# Shaping a nanobody against the chloroplast ATP synthase epsilon chain

The target is the epsilon chain of chloroplast ATP synthase, a small subunit of the enzyme's central stalk. The binding site spans several strands and a short loop, mixing nonpolar side chains with polar and charged ones.

Target sequence: MTLNLCVLTPNRIVWDSEVKEIILSTNSGQIGVLANHAPIATAVDIGILKIRLANQWLTMALMGGFARIGNNEITILVNDAEKNSDIDPQEAQQTLEIAEANLRKAEGKRQTIEANLALRRARTRVEALNTI

Starting nanobody: QVQLVESGGGLVQAGGTLKLSCAASGSISSLLIMAWYRQAPGKQRELVASIARGGGTNYADSVKGRFTISKDNAENTLYLRMNSLKPEDTAVYYCKAYEFPGNEPYAYWGQGTQVTVSS

Here is the predicted structure of the unmutated complex.
């Protein structure tokens, strides 16, 4: 049995192919999706999407959004998405260091929330580089 | 729901030109991205070109410089102009649309139109 996975942003289609399985970070935790999964519509957290092809796993960093699963089709719209192969390791590490510094400098609730979101995004990009 | 109907396929000699159309109808207010895909016999379908609501376009490397995607917003019709056609462009071409009503992403496919490029 096969699933069809499409990952897109408002401006482009990032991934569209048959897959064997995905592992998706949702607002309720991680879910695994195989063929014939029950229908679901869910918010997608800032986190890692793992994609199983025939004999290998691939990863993407996702920057939050929404997903719909049903009829062996998975459609994911996110604010941004990067395959681990498209992430520049030096730039990702520099962005992480900037996000950490900005969190240390954040004052007040709004700045702290924004800095934590930026840090989550930066950590996720680095995590994608280190995850199979 | 969204309905997509492709037309304009046919038989053409290598080096020739075709223009495909995809008429979109139904509840189309939330369309975000439209795209052309193709599927050759025995292969998985592949993205050929896409156009976002804001006008940004993307192309597969195999068709860059030869194919042009466009959209007529008044007619809600997606086009693919295919120049310098090659036998490897032979496939069923599908229109696909994505929409996001109520923050749920949906995708819709057309029925496909056959393009055959003879050598």
């Amino acid at each position: 049995m096969t699933l069809n996975l499409c990952v897109l942003t408002p401006n482009r289609i990032v991934w569209d192919s048959e897959v064997k399985e995905i592992i998706l970070s949702t607002n309720s935790g991680q879910i695994g999706v195989l063929a014939n999964h029950a229908p679901i519509a869910t918010a997608v957290d800032i986190g890692i999407l793992k994609i199983r092809l025939a004999n290998q796993w691939l990863t993407m960093a996702l920057m939050g959004g929404f997903a719909r699963i049903g009829n062996n089709e998975i459609t994911i719209l996110v604010n941004d998405a990067e395959k681990n192969s498209d992430i520049d390791p030096q730039e990702a590490q520099q962005t992480l260091e900037i996000a950490e510094a900005n969190l240390r400098k954040a004052e007040g609730k709004r700045q702290t929330i924004e800095a934590n979101l930026a840090l989550r995004r930066a950590r996720t990009r680095v995590e994608a580089l280190n995850t199979i | 729901q969204v309905q997509l109907v492709e037309s304009g396929g046919g038989l053409v000699q290598a080096g020739g030109t075709l223009k495909l159309s995809c008429a979109a109808s139904g509840s189309i207010s939330s369309l975000l991205i439209m795209a052309w895909y193709r599927q050759a016999p025995g292969k998985q379908r592949e993205l050929v070109a896409s156009i976002a609501r804001g006008g940004g376009t993307n192309y597969a490397d195999s068709v860059k410089g030869r194919f042009t995607i466009s959209k007529d917003n008044a007619e809600n019709t997606l086009y693919l102009r295919m120049n310098s056609l090659k036998p490897e462009d032979t496939a069923v071409y599908y229109c696909k649309a994505y929409e996001f009503p109520g923050n749920e992403p949906y995708a819709y496919w057309g029925q496909g139109t056959q393009v055959t490029v003879s050598s």

Every structure here is modelled, and every effect on binding comes from calculation rather than experiment. Numbering is sequential along each chain, not by an antibody scheme, and residues are the binder's unless assigned to the target.

At the start, L32 and I33 of CDR1 and A52 of CDR2 gather around the target's P10–N11 loop. Framework Y37 joins K96 and Y98 of CDR3 at target D16, while F100 and N103 through Y106 cover the neighbouring strand surface.

## The target loop and its flanks

Round 1 tries I33→D/E104→L/A107→S, a large predicted loss. I33 had rested against target L8, P10, R12 and I13, but the variant cannot be placed reliably. Burying a carboxylate in that largely nonpolar patch is a plausible cost, though the mutations are not separated.

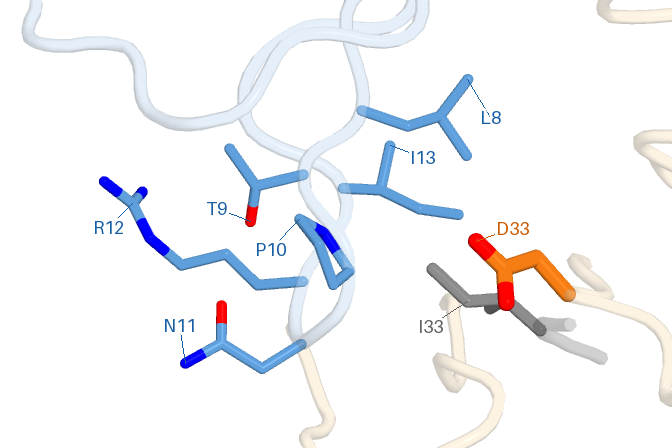
I33→D beside target L8 through I13, with the old side chain gray, the new one orange and target residues blue. Dashes in these pictures mark polar contacts in a single prediction; the discussion ignores those that don't recur across predictions.

In round 2, G56→D is expected to enhance affinity. Glycine at this CDR2 position made no lasting contact, whereas aspartate lies against target N11 and hydrogen bonds to it. A carboxylate suits an asparagine's amide donor, which likely explains the gain. D56 enters the working design, the best so far and the basis for subsequent mutations.

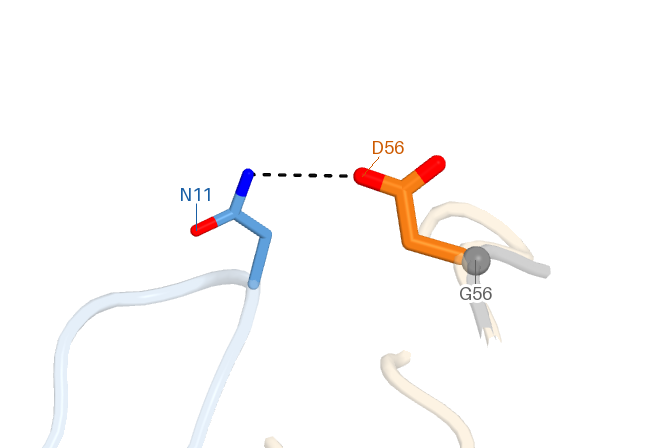
G56→D next to target N11.

Round 3, L32→W/A52→L/Y98→K, is predicted to diminish binding sharply. No dependable complex emerges. Larger residues at 32 and 52 may crowd the target loop, while lysine brings charge to where the Y98 ring covered target C6, L8 and I13.

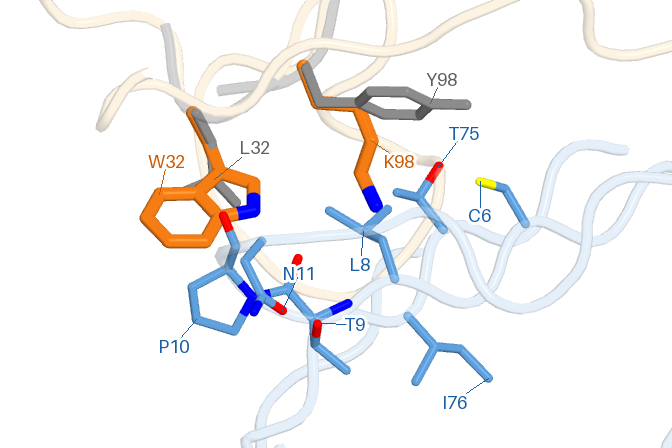
Y98→K and L32→W, overlaid on the earlier pose, near target C6, L8, P10 and T75.

## CDR3 and the strand surface

N103→Y, in round 4, leaves predicted affinity about the same. Both side chains lean on target F66, so an added ring apparently offers little here. The working design keeps N103.

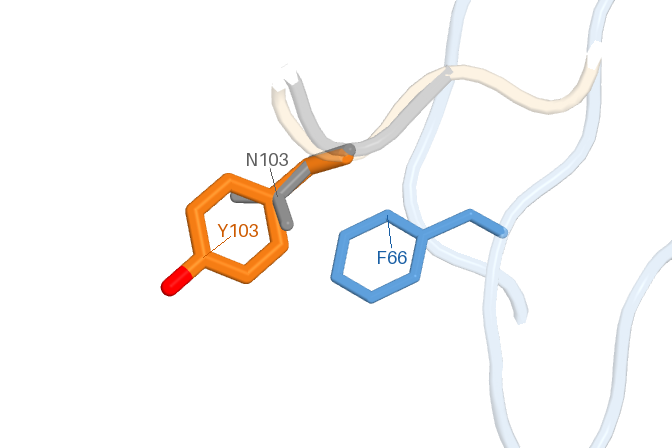
N103→Y beside target F66.

Round 5 pairs Y98→D/F100→W and gives a poorer predicted binder. D98 still touches target L8 but gives up the target's C6, I13 and the hydrogen bond to its D16. W100 reaches target T75 and I76 as well as F66 and L77, yet that wider footprint seems not to repay the missing ring at 98.

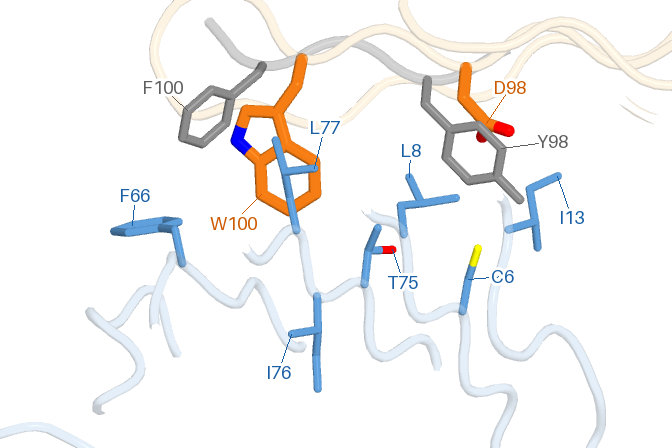
Y98→D and F100→W among target C6, L8, I13, F66 and L77.

Round 6 makes Y98→Q alone, and the predicted loss is large. The variant has no trustworthy placement. Glutamine can still form hydrogen bonds, so what it probably lacks is tyrosine's broad face against target C6, L8 and I13.

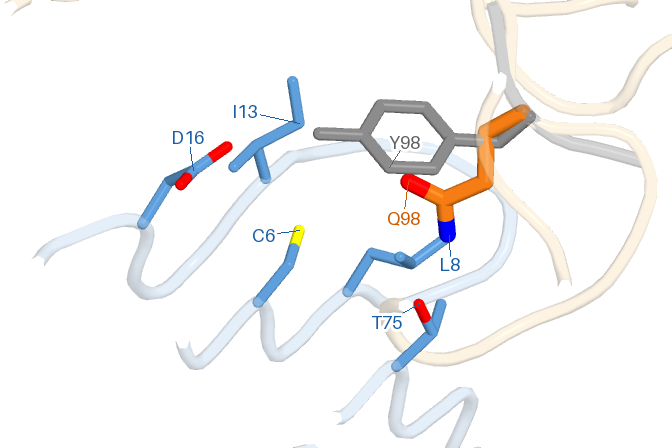
Y98→Q, superimposed on the earlier pose, with target C6, L8, I13, D16 and T75.

## Around target P10, F66 and R68

With L32→I/A52→L/N103→R, round 7 is expected to reduce affinity greatly. L32 had contacted target P10 and L77; isoleucine only grazes the proline. L52 and R103 keep their positions' partners, but D56 loses its hydrogen bond to target N11. Altered branching at 32 or extra bulk at 52 may disturb the fit around the loop.

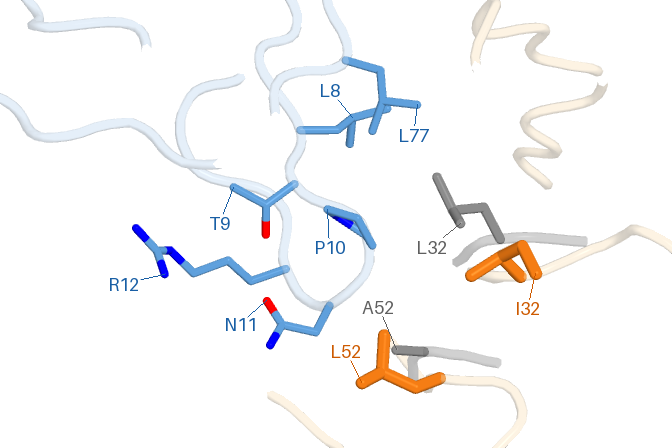
L32→I and A52→L around target P10, N11 and L77.

Round 8 introduces A52→Q/E104→L/Y106→D, yielding a much poorer predicted binder. Its placement is too uncertain for contacts to explain the result. Possible costs are crowding at target N11, which the small A52 touched, and removal of the Y106 ring from target R68.

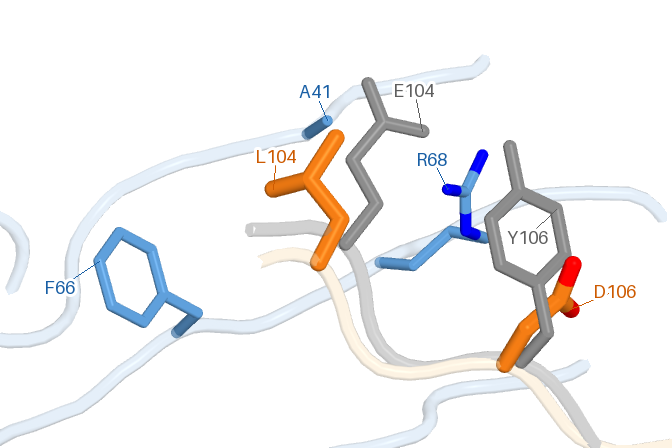
E104→L and Y106→D near target A41, F66 and R68.

L32→R/F100→Y/Y106→R brings a steep predicted loss in round 9. Y100 gains a hydrogen bond to the backbone of target T9, but R32 scarcely reaches target P10, and the bond from D56 to target N11 disappears. R106 also sets a positive charge beside target R68, where repulsion is likely.

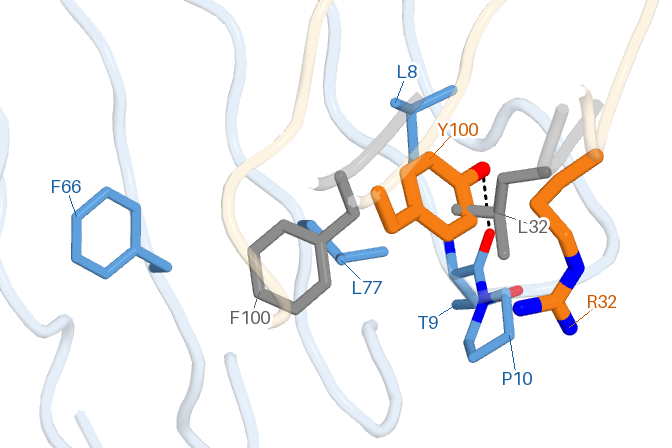
F100→Y and L32→R with target L8, T9, P10, F66 and L77.

Round 10 tests A35→R/N58→F/N103→D, which is predicted to diminish binding severely. A35 in CDR1 had only brushed target I13, as N58 in CDR2 had target N11 and R12. With no reliable model of the variant, the cause stays open, although arginine may be too large for the space at 35.

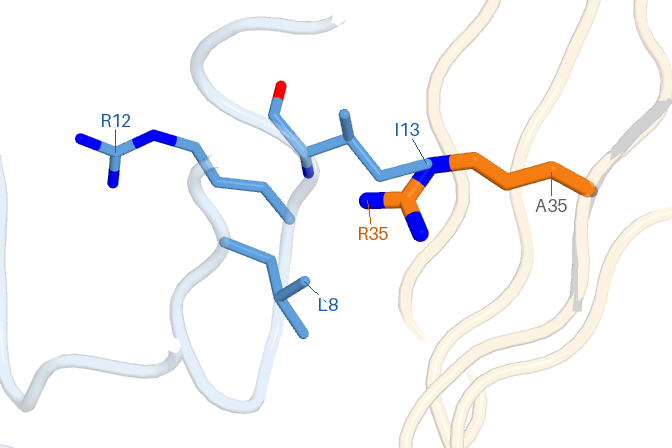
A35→R, laid over the earlier pose, near target L8, R12 and I13.

In round 11, L32→V/A35→G/F100→I is expected to reduce affinity substantially. V32 loses target L77 and hardly meets target P10, G35 loses its light touch on target I13, and I100 keeps target L77 but not F66. All three side chains shrink, which probably loosens the fit.

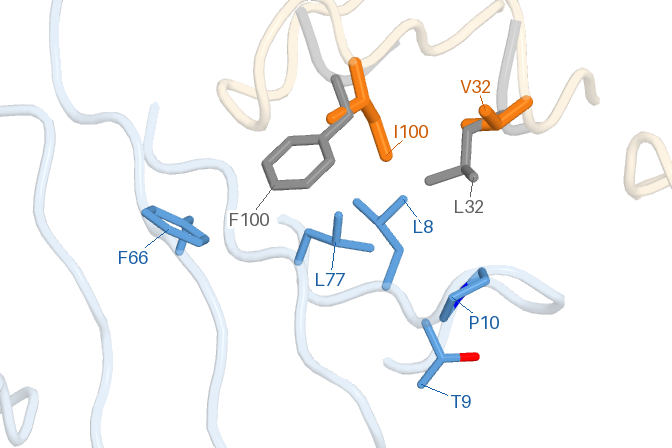
L32→V and F100→I facing target L8, P10, F66 and L77.

Round 12, F100→N/N103→S/Y106→F, makes no appreciable difference to predicted binding. N100 leaves the target surface, and S103 trades target F66 for a glancing contact with target R68. Meanwhile F106 moves from the target's R68 to its C6, L8 and T75, and P101 meets target L77. This new nonpolar contact may offset the losses. The working design still carries only G56→D.

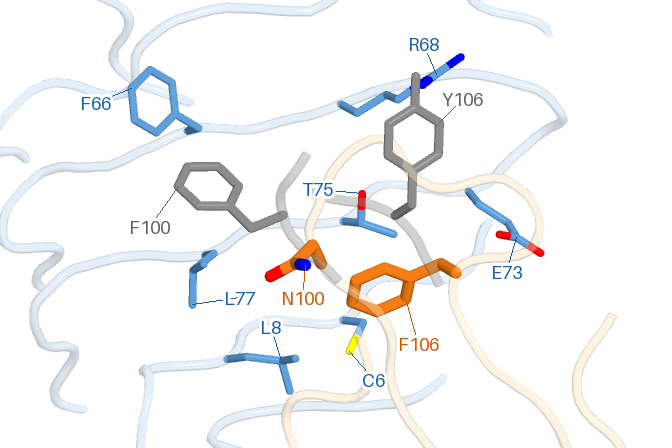
Y106→F and F100→N amid target C6, L8, F66, R68, T75 and L77.

## CDR3 along target R68 and T75

Round 13 combines Y98→D/F100→P/Y106→P for a large predicted loss. Three aromatic side chains that lay on the target strands are gone, and no convincing complex is found. The prolines may also bend CDR3 away from its bound shape.

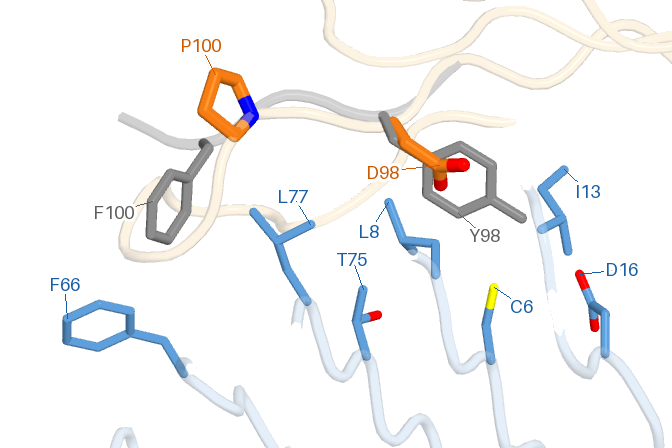
Y98→D and F100→P, mapped onto the earlier pose, with target C6, L8, I13, D16, F66 and L77.

N58→Y/K96→R/P105→W makes a far poorer predicted binder in round 14. Y58 has no stable partner, and R96 preserves the salt bridge to target D16. W105 keeps the backbone hydrogen bond to target R68 but exchanges the target's F66 and A67 for its L8. E104 and Y106 lose their contacts with target A41 and R68, suggesting that the bulky indole displaces its neighbours.

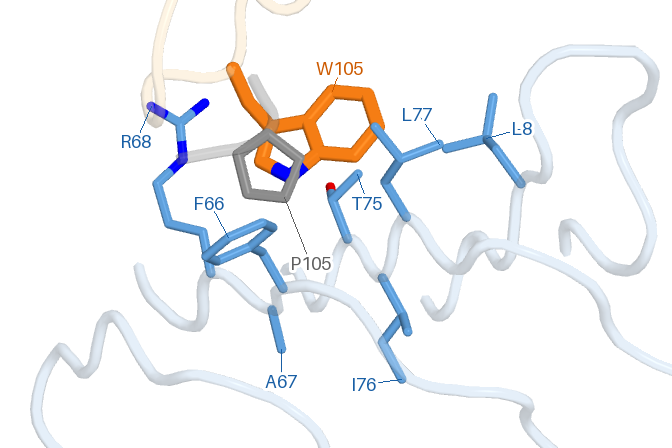
P105→W against target L8, F66, A67, R68, T75 and L77.

In round 15, Y98→D/P105→N is predicted to diminish binding greatly. The variant finds no dependable position. Both mutations put polar groups where rings covered largely nonpolar surface, including target L8 and L77, and burying those groups is probably costly.

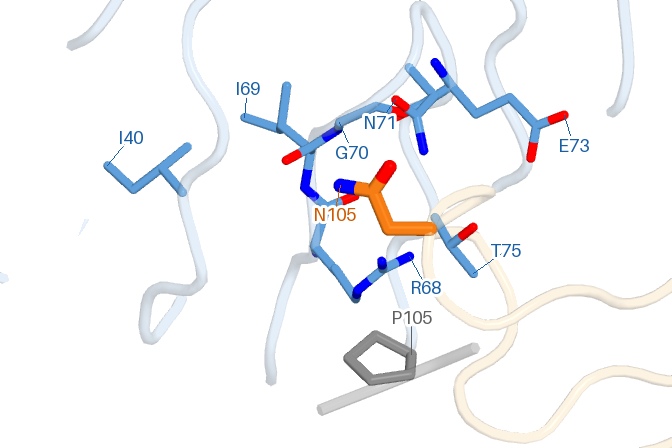
P105→N, overlaid on the earlier pose, near target R68, E73 and T75.

Round 16 applies P105→V/A107→P, a predicted gain. V105 retains target A67, T75 and L77, along with the backbone hydrogen bond to target R68, while P107 moves from a faint contact with target T75 onto target E73. K96 switches its salt bridge from target D16 to E73, W109 hydrogen bonds to that same glutamate, and Y98 leaves target I13. Relocating the proline may reshape CDR3 while keeping a compact nonpolar group at 105. Neither mutation can be credited alone, and both join the working design.

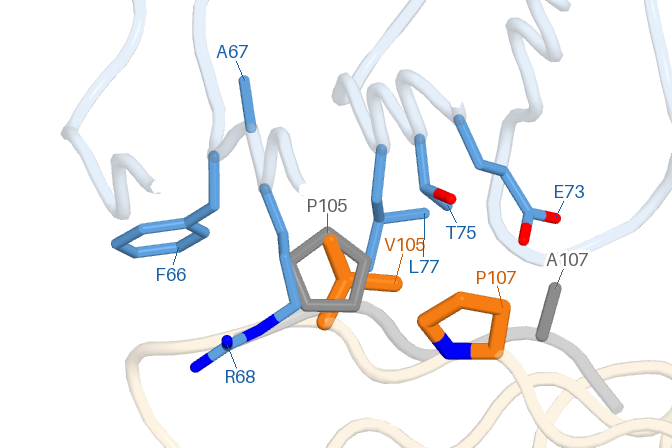
P105→V and A107→P alongside target A67, R68, E73, T75 and L77.

T57→I/Y98→F/E104→L, in round 17, is predicted to boost binding. Position 57 in CDR2 stays clear of the target. Y98 was touching target C6, L8 and T75; F98 covers target C6, L8 and I13, and K96 regains its salt bridge to target D16. L104 remains on target A41, giving up the salt bridge E104 had formed with target R68. The result suggests that the ring at 98 matters more than its hydroxyl, though the source of the gain is not isolated. All three mutations are carried forward.

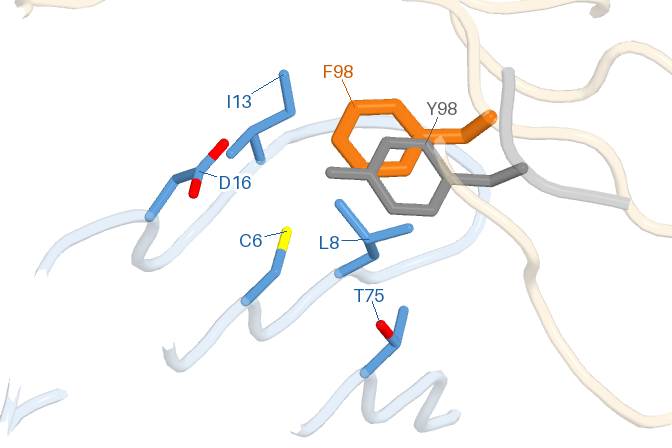
Y98→F with target C6, L8, I13, D16 and T75.

Round 18 makes F100→L/P101→I/V105→I, which is expected to enhance affinity. L100 touches target L77 more lightly than phenylalanine did, and position 101 has no steady partner before or after. I105 keeps valine's contacts with target L8, T75 and L77 and its backbone hydrogen bond to target R68, adding another to target T75, which P107 now contacts too. Isoleucine may seat this stretch more snugly, but the gain belongs to the set, and all three are kept.

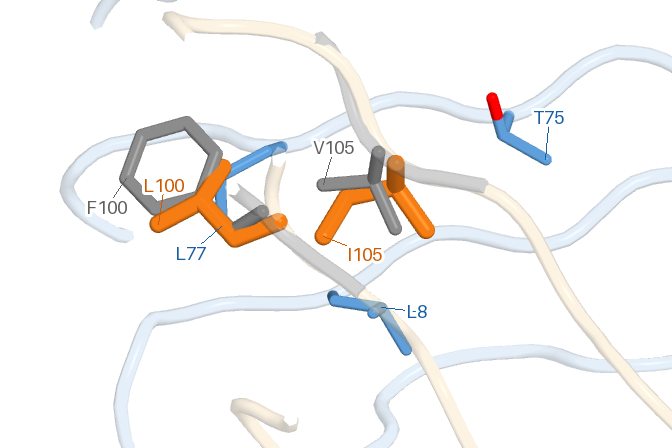
V105→I and F100→L beside target L8, T75 and L77.

## The interface as a whole

The best design is that of round 18, a far better predicted binder than the start, with a confidently modelled interface. It carries G56→D/T57→I/Y98→F/F100→L/P101→I/E104→L/P105→I/A107→P.

Final nanobody: QVQLVESGGGLVQAGGTLKLSCAASGSISSLLIMAWYRQAPGKQRELVASIARGGDINYADSVKGRFTISKDNAENTLYLRMNSLKPEDTAVYYCKAFELIGNLIYPYWGQGTQVTVSS

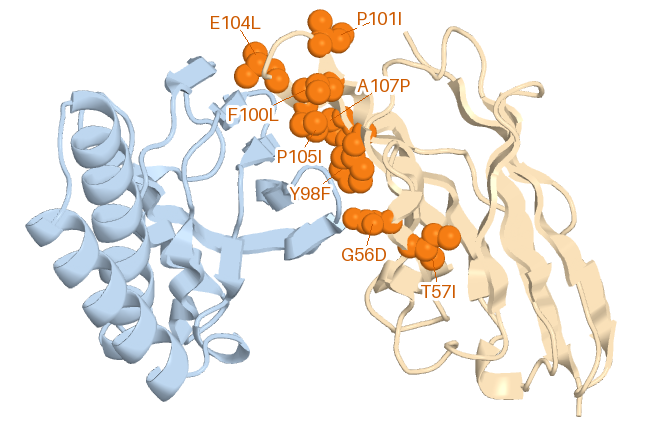
The whole final complex, with the target pale blue, the binder pale orange and side chains that differ from the start as orange spheres.

The predictions favor two nonpolar anchors in CDR3. One is an aromatic ring at 98, covering target C6, L8 and I13. The other is a medium-sized aliphatic residue at 105, lying on target L8, T75 and L77, with backbone hydrogen bonds to target R68 and T75; isoleucine, accompanied by proline at 107, fills this role in the best design. Polar contacts frame these anchors: aspartate at 56 meets target N11, while Y37 and K96 hold target D16.

Around the target loop, the predictions favor keeping leucine at 32, isoleucine at 33 and alanine at 35 and 52, although these were only changed in combinations. Positions 100, 103 and 104 appear more forgiving, and 106 accepts tyrosine or phenylalanine. The predictions weigh most clearly against replacing the ring at 98 with a polar or charged side chain. More tentatively, they disfavor charge at 32 or 33, extra bulk at 35 or 52, a very large or polar residue at 105, and a positive charge beside target R68.